# Substitutions in a minibinder against a DUF2267 protein

The target is a DUF2267 domain-containing protein from Halobacteria.

Target sequence: MDHDEFIGQVQNRAGLASRGEATSATRAVLETLGERIGEEEADHVASQLPLEIGRYLDERDHAQQFDYEMFAARVAEKTESSDVEQRPGQTSQAVMSVVSDAVEGGLVRDVVSQLPQSDGYGELMAEAGD

Starting binder: SAERRRRTLRRARSAARRVKADPGDSFAVAAMLVFLERYGPEDFRPAYTLYEATKRSEDPEERRALQGELQQIAPAFVELIERKLAEEAEDDDD

This is the structural model for those sequences.
């Protein structure tokens, strides 16, 4: 899956009006994910994504500790899209479903399953089914 | 950019006002905390501890007390944001 195809899929699944909003959503979600997960996990996922998409995972300090509600709040803060700001959780689910399609099967589930169960990260996988 | 900063500050103010009105709105608290990390002085750092303690507490009375402490922080944060918005307006005049 190349960059343009990735962004197009995000736009479609998140119901966003433009490719600019889809890019902003992708950046906000993947930068926040990169902040939450460790460096090794971020590198593993990023290596299977288009180069510019994978860089969003590597831009921030890794392994910060925060729950999914804070994850969604960080996504909302990072985005320039009012639609994403109003629905950061749904947007995160849409972006992660595209990531799941772009990388080897089970990788996203394995990365998310390493996060504390009580922190609510199961929400990230709620629409990322096969 | 100055425009992005002003928009972010207005969003921070909105989150803090929601926490003032309802400290049990956990997403408003989370949103306020994201902005406190960026714009708050270091004496607002305990707010993250209060948020986490509230989420872990199994005692409704303890949760309400912790939410009350979070609610007390919100007015000081609103004042900080208002000051920064005033500073942004002065920069635009130059």
């Amino acid at each position: 899956m190349d960059h343009d195809e990735f962004i197009g899929q995000v736009q479609n699944r998140a119901g966003l009006a433009s490719r600019g909003e889809a890019t902003s959503a992708t950046r906000a979600v993947l930068e926040t994910l990169g902040e939450r997960i460790g460096e090794e996990e971020a590198d593993h996922v990023a290596s299977q994504l288009p180069l510019e998409i994978g860089r969003y995972l590597d831009e921030r300090d890794h392994a910060q500790q925060f729950d999914y509600e804070m994850f969604a709040a960080r996504v909302a803060e990072k985005t320039e899209s009012s639609d994403v700001e109003q629905r950061p959780g749904q947007t995160s689910q849409a972006v992660m479903s595209v990531v799941s399609d772009a990388v080897e099967g089970g990788l996203v589930r394995d990365v998310v399953s390493q996060l504390p169960q009580s922190d609510g990260y199961g929400e990230l996988m709620a629409e990322a089914g096969d | 950019s100055a425009e992005r900063r002003r928009r972010t500050l207005r969003r921070a103010r909105s989150a803090a006002r929601r926490v003032k009105a309802d400290p049990g709105d956990s997403f408003a608290v989370a949103a306020m905390l994201v902005f406190l990390e960026r714009y708050g002085p270091e004496d607002f750092r305990p707010a993250y501890t209060l948020y986490e303690a509230t989420k872990r507490s199994e005692d409704p009375e303890e949760r309400r007390a912790l939410q009350g402490e979070l609610q007390q922080i919100a007015p000081a944060f609103v004042e900080l944001i208002e000051r920064k918005l005033a500073e942004e307006a002065e920069d635009d005049d130059d």

All structures and effects on binding described here are computed predictions, not measurements.

## Ser26 to Ala, Ala30 to Val, Tyr48 to Phe

Binder Ser26 hydrogen-bonds to target Glu69, Ala30 touches target Glu69 and Met70, and Tyr48 rests against that methionine. What happens when all three change?

Predicted binding is greatly reduced, with no reliable placement on the target. Losing the serine hydroxyl or crowding position 30 may be responsible. The starting design remains the parent, the best design so far.

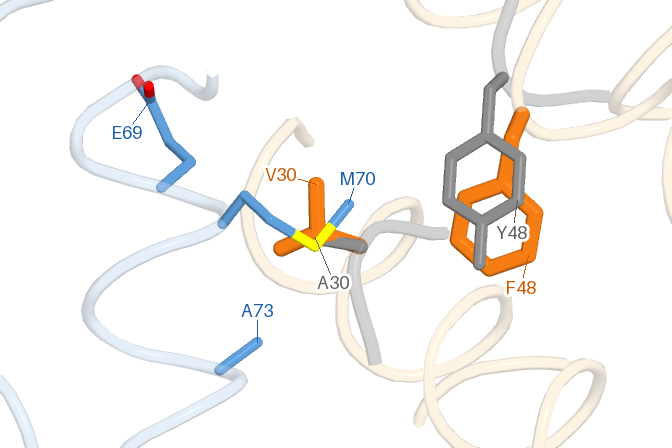
Ala30 to Val and Tyr48 to Phe near target Glu69, Met70 and Ala73, with old side chains gray, new ones orange and target residues blue. Throughout, dashed lines are the polar contacts of just the one model drawn; the discussion ignores those that don't recur across predictions.

## Thr8 to Ser, Glu52 to Leu, Gln71 to Arg

Binder Thr8 grazes target Glu77, while Glu52 and Gln71 make no steady contact. Do these substitutions matter?

They are expected to reduce affinity sharply. No convincing complex forms, which the parent's contacts do not explain.

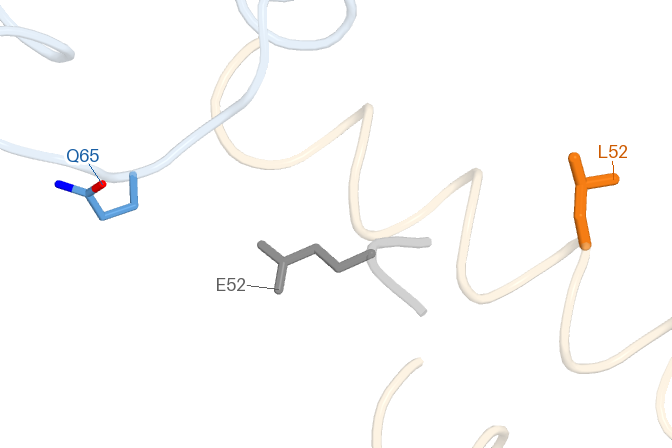
Glu52 to Leu near target Gln65.

## Tyr39 to Phe, Glu79 to Pro, Glu90 to Ala

None of these binder residues consistently touches the target. What follows from replacing them?

Predicted binding falls steeply, and the binder's placement becomes uncertain. Proline can disrupt a helix, but nothing here singles it out.

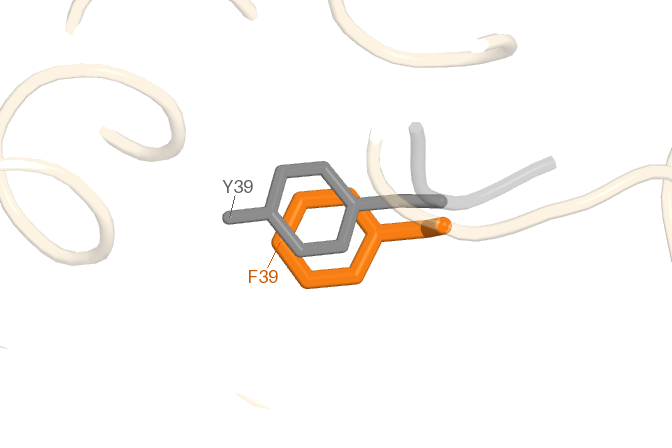
Tyr39 to Phe in the binder.

## Ala15 to Val, Lys20 to Val, Glu79 to Pro

Binder Ala15 and Lys20 in helix 1, like Glu79 in helix 4, lack steady target contacts. How does the proline fare in this company?

Predicted binding is essentially unchanged, so the parent stays. Binder Arg7 and Val34 gain contacts with target Glu80 and Met70, respectively, while Phe27 loses its backbone hydrogen bond and Phe35 leaves target Glu77. Pro79 alone therefore seems unlikely to explain the previous variant.

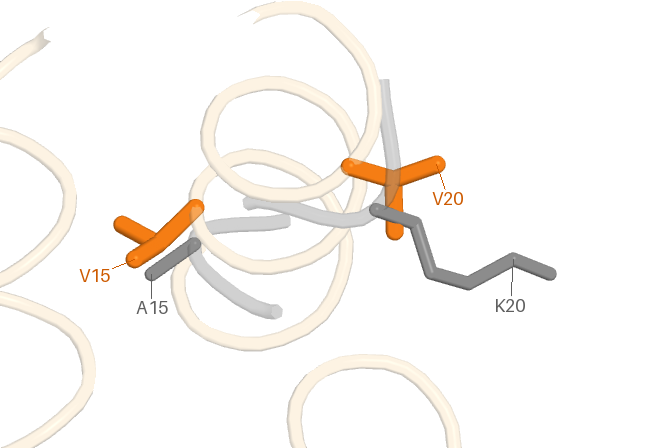
Ala15 to Val and Lys20 to Val in the binder.

## Phe27 to Leu, Glu52 to Met, Glu69 to Leu

Binder Phe27 lies against target Ala72, Ala73 and Pro88, and its backbone hydrogen-bonds to target Glu69. The binder's own Glu52 and Glu69 have no steady target partners. Can aliphatic side chains replace all three?

A large loss of affinity is expected, and no clear binding arrangement emerges. Leucine may cover the nonpolar patch less well than a flat ring, though its effect is not isolated.

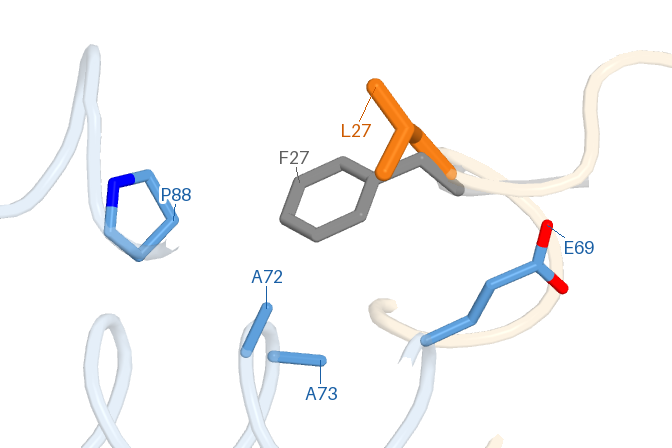
Phe27 to Leu near target Glu69, Ala72, Ala73 and Pro88.

## Ser26 to Thr, Phe27 to Gln, Tyr51 to Phe

All three binder residues hydrogen-bond to target Glu69. Phe27 also covers the nonpolar patch, and Tyr51 contacts target Asp67 and Met70. What does exchanging them do?

It strongly reduces predicted binding and leaves the complex unresolved. Plausibly, glutamine is too polar for the patch, and removing the tyrosine hydroxyl costs hydrogen bonds.

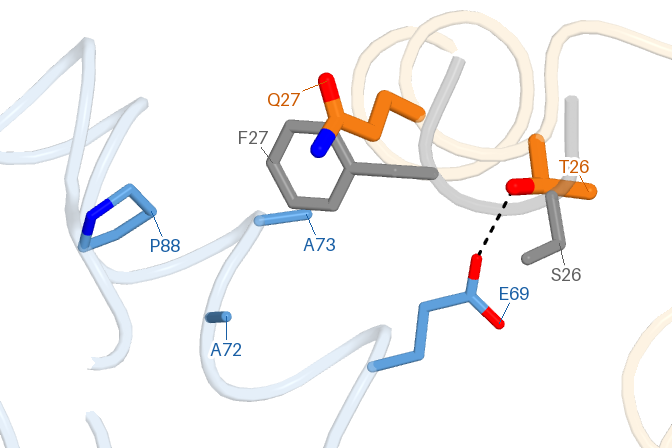
Phe27 to Gln and Ser26 to Thr near target Glu69, Ala72, Ala73 and Pro88.

## Arg11 to Lys, Ser26 to Gly, Ala30 to Lys

Binder Arg11 forms a salt bridge with target Glu85 and hydrogen-bonds to the target's Ala76 backbone. Ser26 and Ala30 both meet target Glu69. How do two lysines and a glycine compare?

Predicted affinity is far lower, with no dependable docking. Despite the acidic surface, lysine may be too bulky at position 30, and it cannot reproduce arginine's spread of hydrogen bonds.

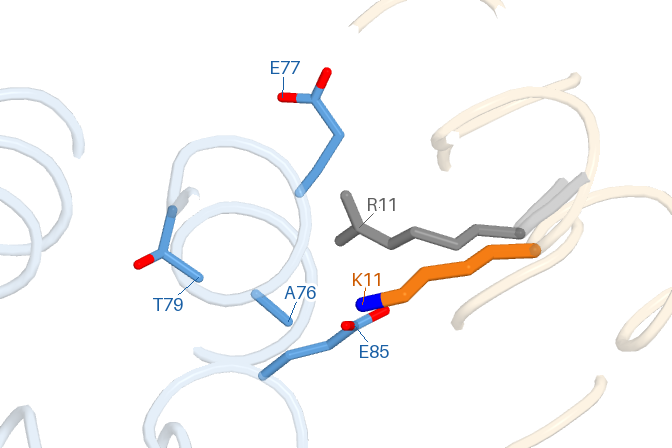
Arg11 to Lys near target Ala76, Glu77, Thr79 and Glu85.

## Phe27 to Val, Val34 to Glu, Glu37 to Leu

Along binder helix 2, Phe27 covers the nonpolar patch, Val34 touches target Ala73 and Glu77, and Glu37 brushes target Arg74. What comes of these replacements?

They are expected to reduce affinity severely. The binder finds no settled position, perhaps because the ring is gone and a new negative charge faces target Glu77.

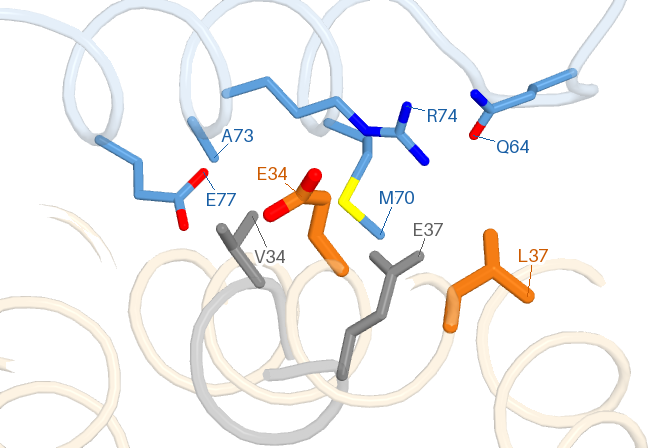
Val34 to Glu and Glu37 to Leu near target Gln64, Met70, Ala73, Arg74 and Glu77.

## Arg6 to Ile, Ala31 to Leu, Arg38 to Lys

Binder Arg6 has no steady contact, Ala31 just reaches target Ala73, and Arg38 forms a salt bridge with target Glu77. How does this variant fare?

Predicted binding is improved, and it becomes the parent. Leu31 now sits against target Ala73 and Lys38 keeps the salt bridge, although Ala30 leaves target Glu69. Leucine probably fills space that alanine left empty, but the other substitutions may contribute.

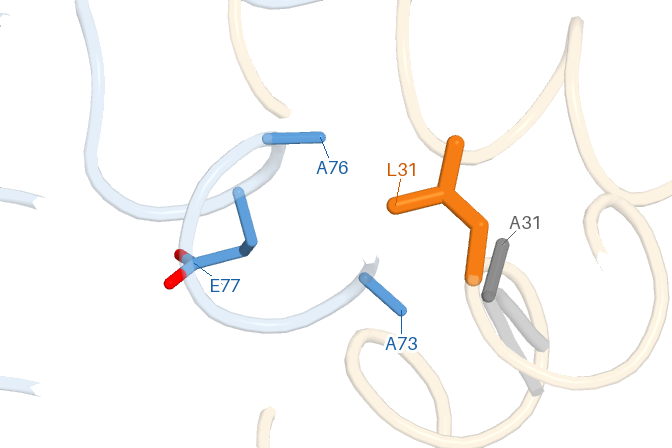
Ala31 to Leu near target Ala73, Ala76 and Glu77.

## Arg11 to His, Ala30 to Leu, Leu31 to Tyr

Binder Arg11 engages target Glu85 and the backbone of Ala76 and Glu77. Binder Ala30 and Leu31 touch target Met70 and Ala73, respectively. What do these substitutions bring?

Predicted binding drops greatly, without a trustworthy complex. Histidine likely lacks arginine's reach and charge, and the two larger residues may crowd helix 2 against the target.

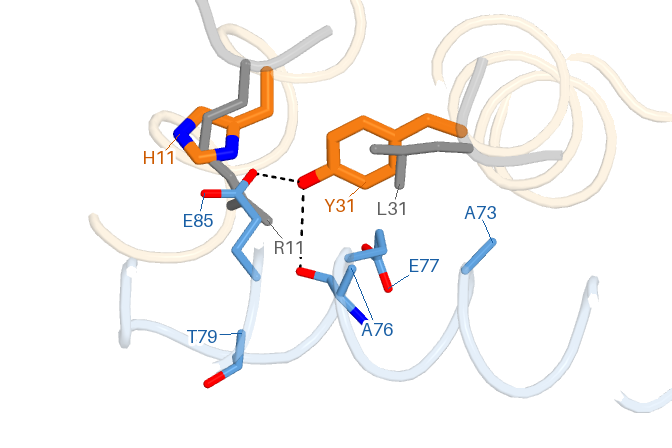
Leu31 to Tyr and Arg11 to His near target Ala73, Ala76, Glu77, Thr79 and Glu85.

## Arg11 to Tyr, Phe27 to Trp, Val34 to Ala

Binder Arg11 pairs with target Glu85, Phe27 covers the nonpolar patch, and Val34 meets target Ala73, Arg74 and Glu77. What is the combined effect of replacing them?

The variant is expected to reduce affinity. Trp27 still covers the patch but loses the backbone hydrogen bond, and Ala34 keeps valine's partners. Tyr11 touches target Glu85 without a salt bridge or backbone bonds, so lost polar interactions are a likely cause.

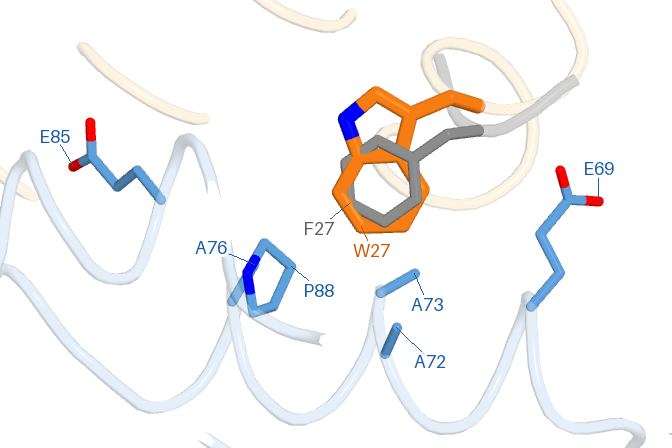
Phe27 to Trp near target Glu69, Ala72, Ala73, Ala76, Glu85 and Pro88.

## Thr49 to Ser, Gly68 to Ala, Gln71 to Arg

These residues in binder helices 3 and 4 make no lasting target contact. Does changing them register?

Together the substitutions are expected to enhance affinity, and all are carried forward. They remain off the interface, while binder Val34 gains contact with target Met70. Alanine might stabilize helix 4 better than glycine, but the contacts give no clear explanation.

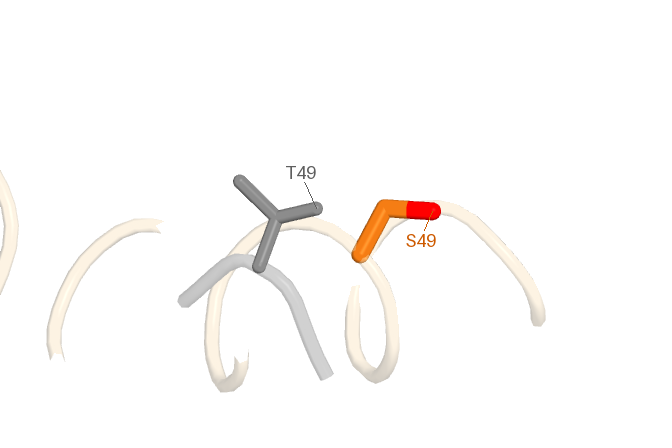
Thr49 to Ser in the binder.

## Leu31 to Pro, Tyr51 to Trp, Glu52 to Asp

Binder Leu31 touches target Ala73, Tyr51 leans on target Met70, and Glu52 skims target Gln65. How does the interface respond?

Predicted binding is much reduced, and no definite complex appears. Proline may distort helix 2, and tryptophan may fit poorly beside the methionine.

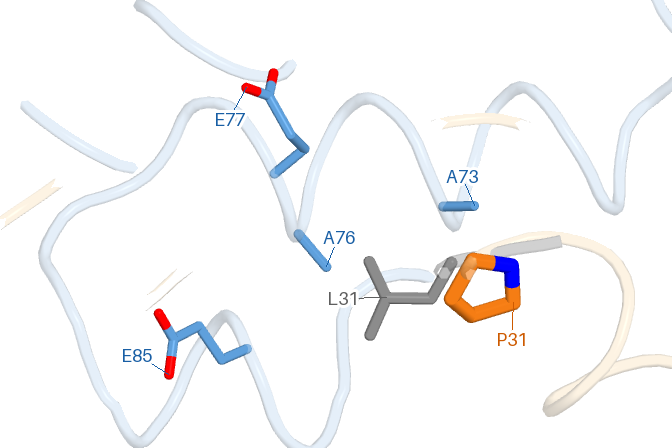
Leu31 to Pro near target Ala73, Ala76, Glu77 and Glu85.

## Thr8 to Ser, Arg56 to Ala, Pro75 to Lys

In the current parent, none of these binder residues holds a target contact. What results from substituting them?

Predicted binding improves, making this variant the parent. The new residues stay clear of the target. Binder Arg11 takes over packing against target Glu77 from Lys38, and Leu33 replaces Val34 against target Met70. Removing a proline may steady helix 4, although that effect is not isolated.

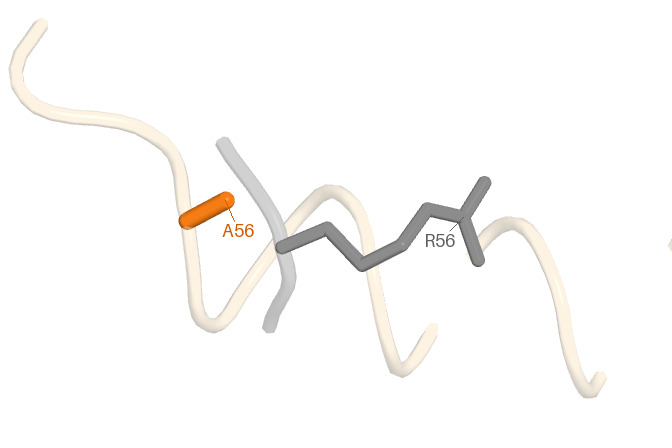
Arg56 to Ala in the binder.

## Leu31 to Ala, Lys38 to Arg, Tyr48 to Glu

Binder Leu31 now touches target Ala73 and Glu77, Lys38 pairs with that glutamate, and Tyr48 rests on target Met70. What do two reversions and a new acid do?

They are expected to reduce affinity markedly. Arg38 keeps the salt bridge, but Ala31 hardly reaches the target, Glu48 loses contact, and Arg11 gives up two backbone bonds. Lost packing, and perhaps repulsion from the acidic surface, seem to outweigh new contacts with target Asp67 and Glu69.

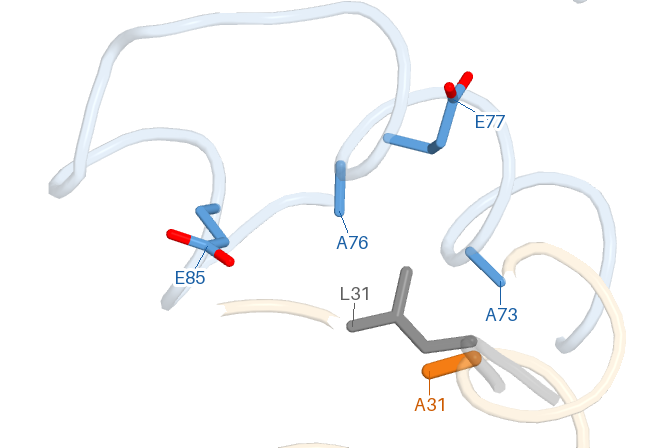
Leu31 to Ala near target Ala73, Ala76, Glu77 and Glu85.

## Leu31 to Phe, Leu33 to Phe, Lys55 to Tyr

Binder Leu31 meets target Ala73 and Glu77, Leu33 touches target Met70, and Lys55 forms salt bridges with target Asp67 and Glu69. How do three aromatic rings compare?

Predicted binding is far weaker. Phe31 additionally reaches target Ala76 and Glu85, but Phe33 only grazes the methionine and Tyr55 has no steady partner. The two lost salt bridges may matter more than the wider contact at position 31.

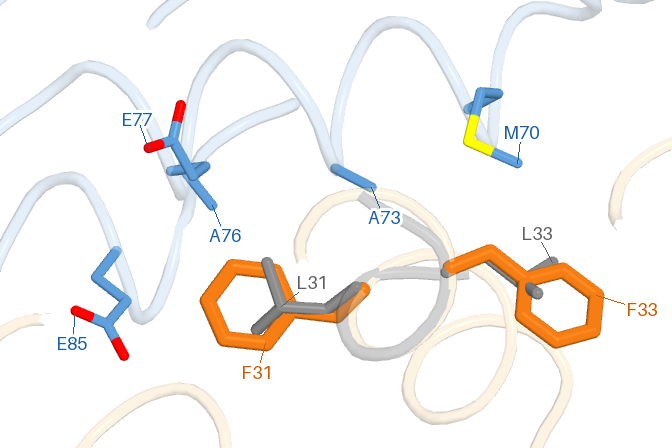
Leu31 to Phe and Leu33 to Phe near target Met70, Ala73, Ala76, Glu77 and Glu85.

## What this target wants from a binder

The best design carries Ile6, Ser8, Leu31, Lys38, Ser49, Ala56, Ala68, Arg71 and Lys75. Its interface is confidently modelled, and predicted binding is greatly improved over the start.

Final sequence: SAERRIRSLRRARSAARRVKADPGDSFAVALMLVFLEKYGPEDFRPAYSLYEATKASEDPEERRALQAELRQIAKAFVELIERKLAEEAEDDDD

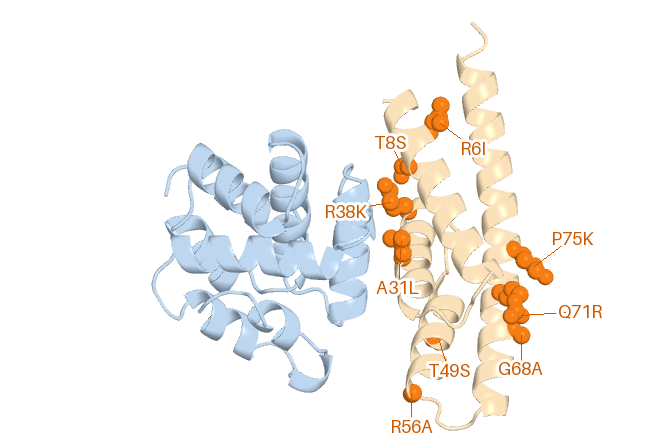
The final complex, with the target pale blue, the binder pale orange and substituted side chains as orange spheres.

The predictions favor a nonpolar face on binder helix 2: phenylalanine at 27 over target Ala72, Ala73 and Pro88, a small alanine at 30, and medium aliphatic residues at 31 and 34 against target Ala73. Binder Leu33, Tyr48 and Tyr51 gather around target Met70.

Around that face, they favor positive charges and hydrogen-bond donors. Binder Arg4, Arg11 and Lys38 pair with target Glu80, Glu85 and Glu77, respectively, and Arg11 also bonds to the target backbone. Binder Lys55 bridges target Asp67 and Glu69, while Ser26 and Tyr51 hydrogen-bond to the latter. Away from the interface, replacing helical glycine or proline may help.

Because substitutions come in groups, individual lessons remain inferences. The predictions disfavor variants that replace binder Arg11, Ser26, Phe27, Tyr51, Glu52 or Lys55, enlarge Ala30, put proline or an aromatic ring at 31, or place an acid at 34 or 48.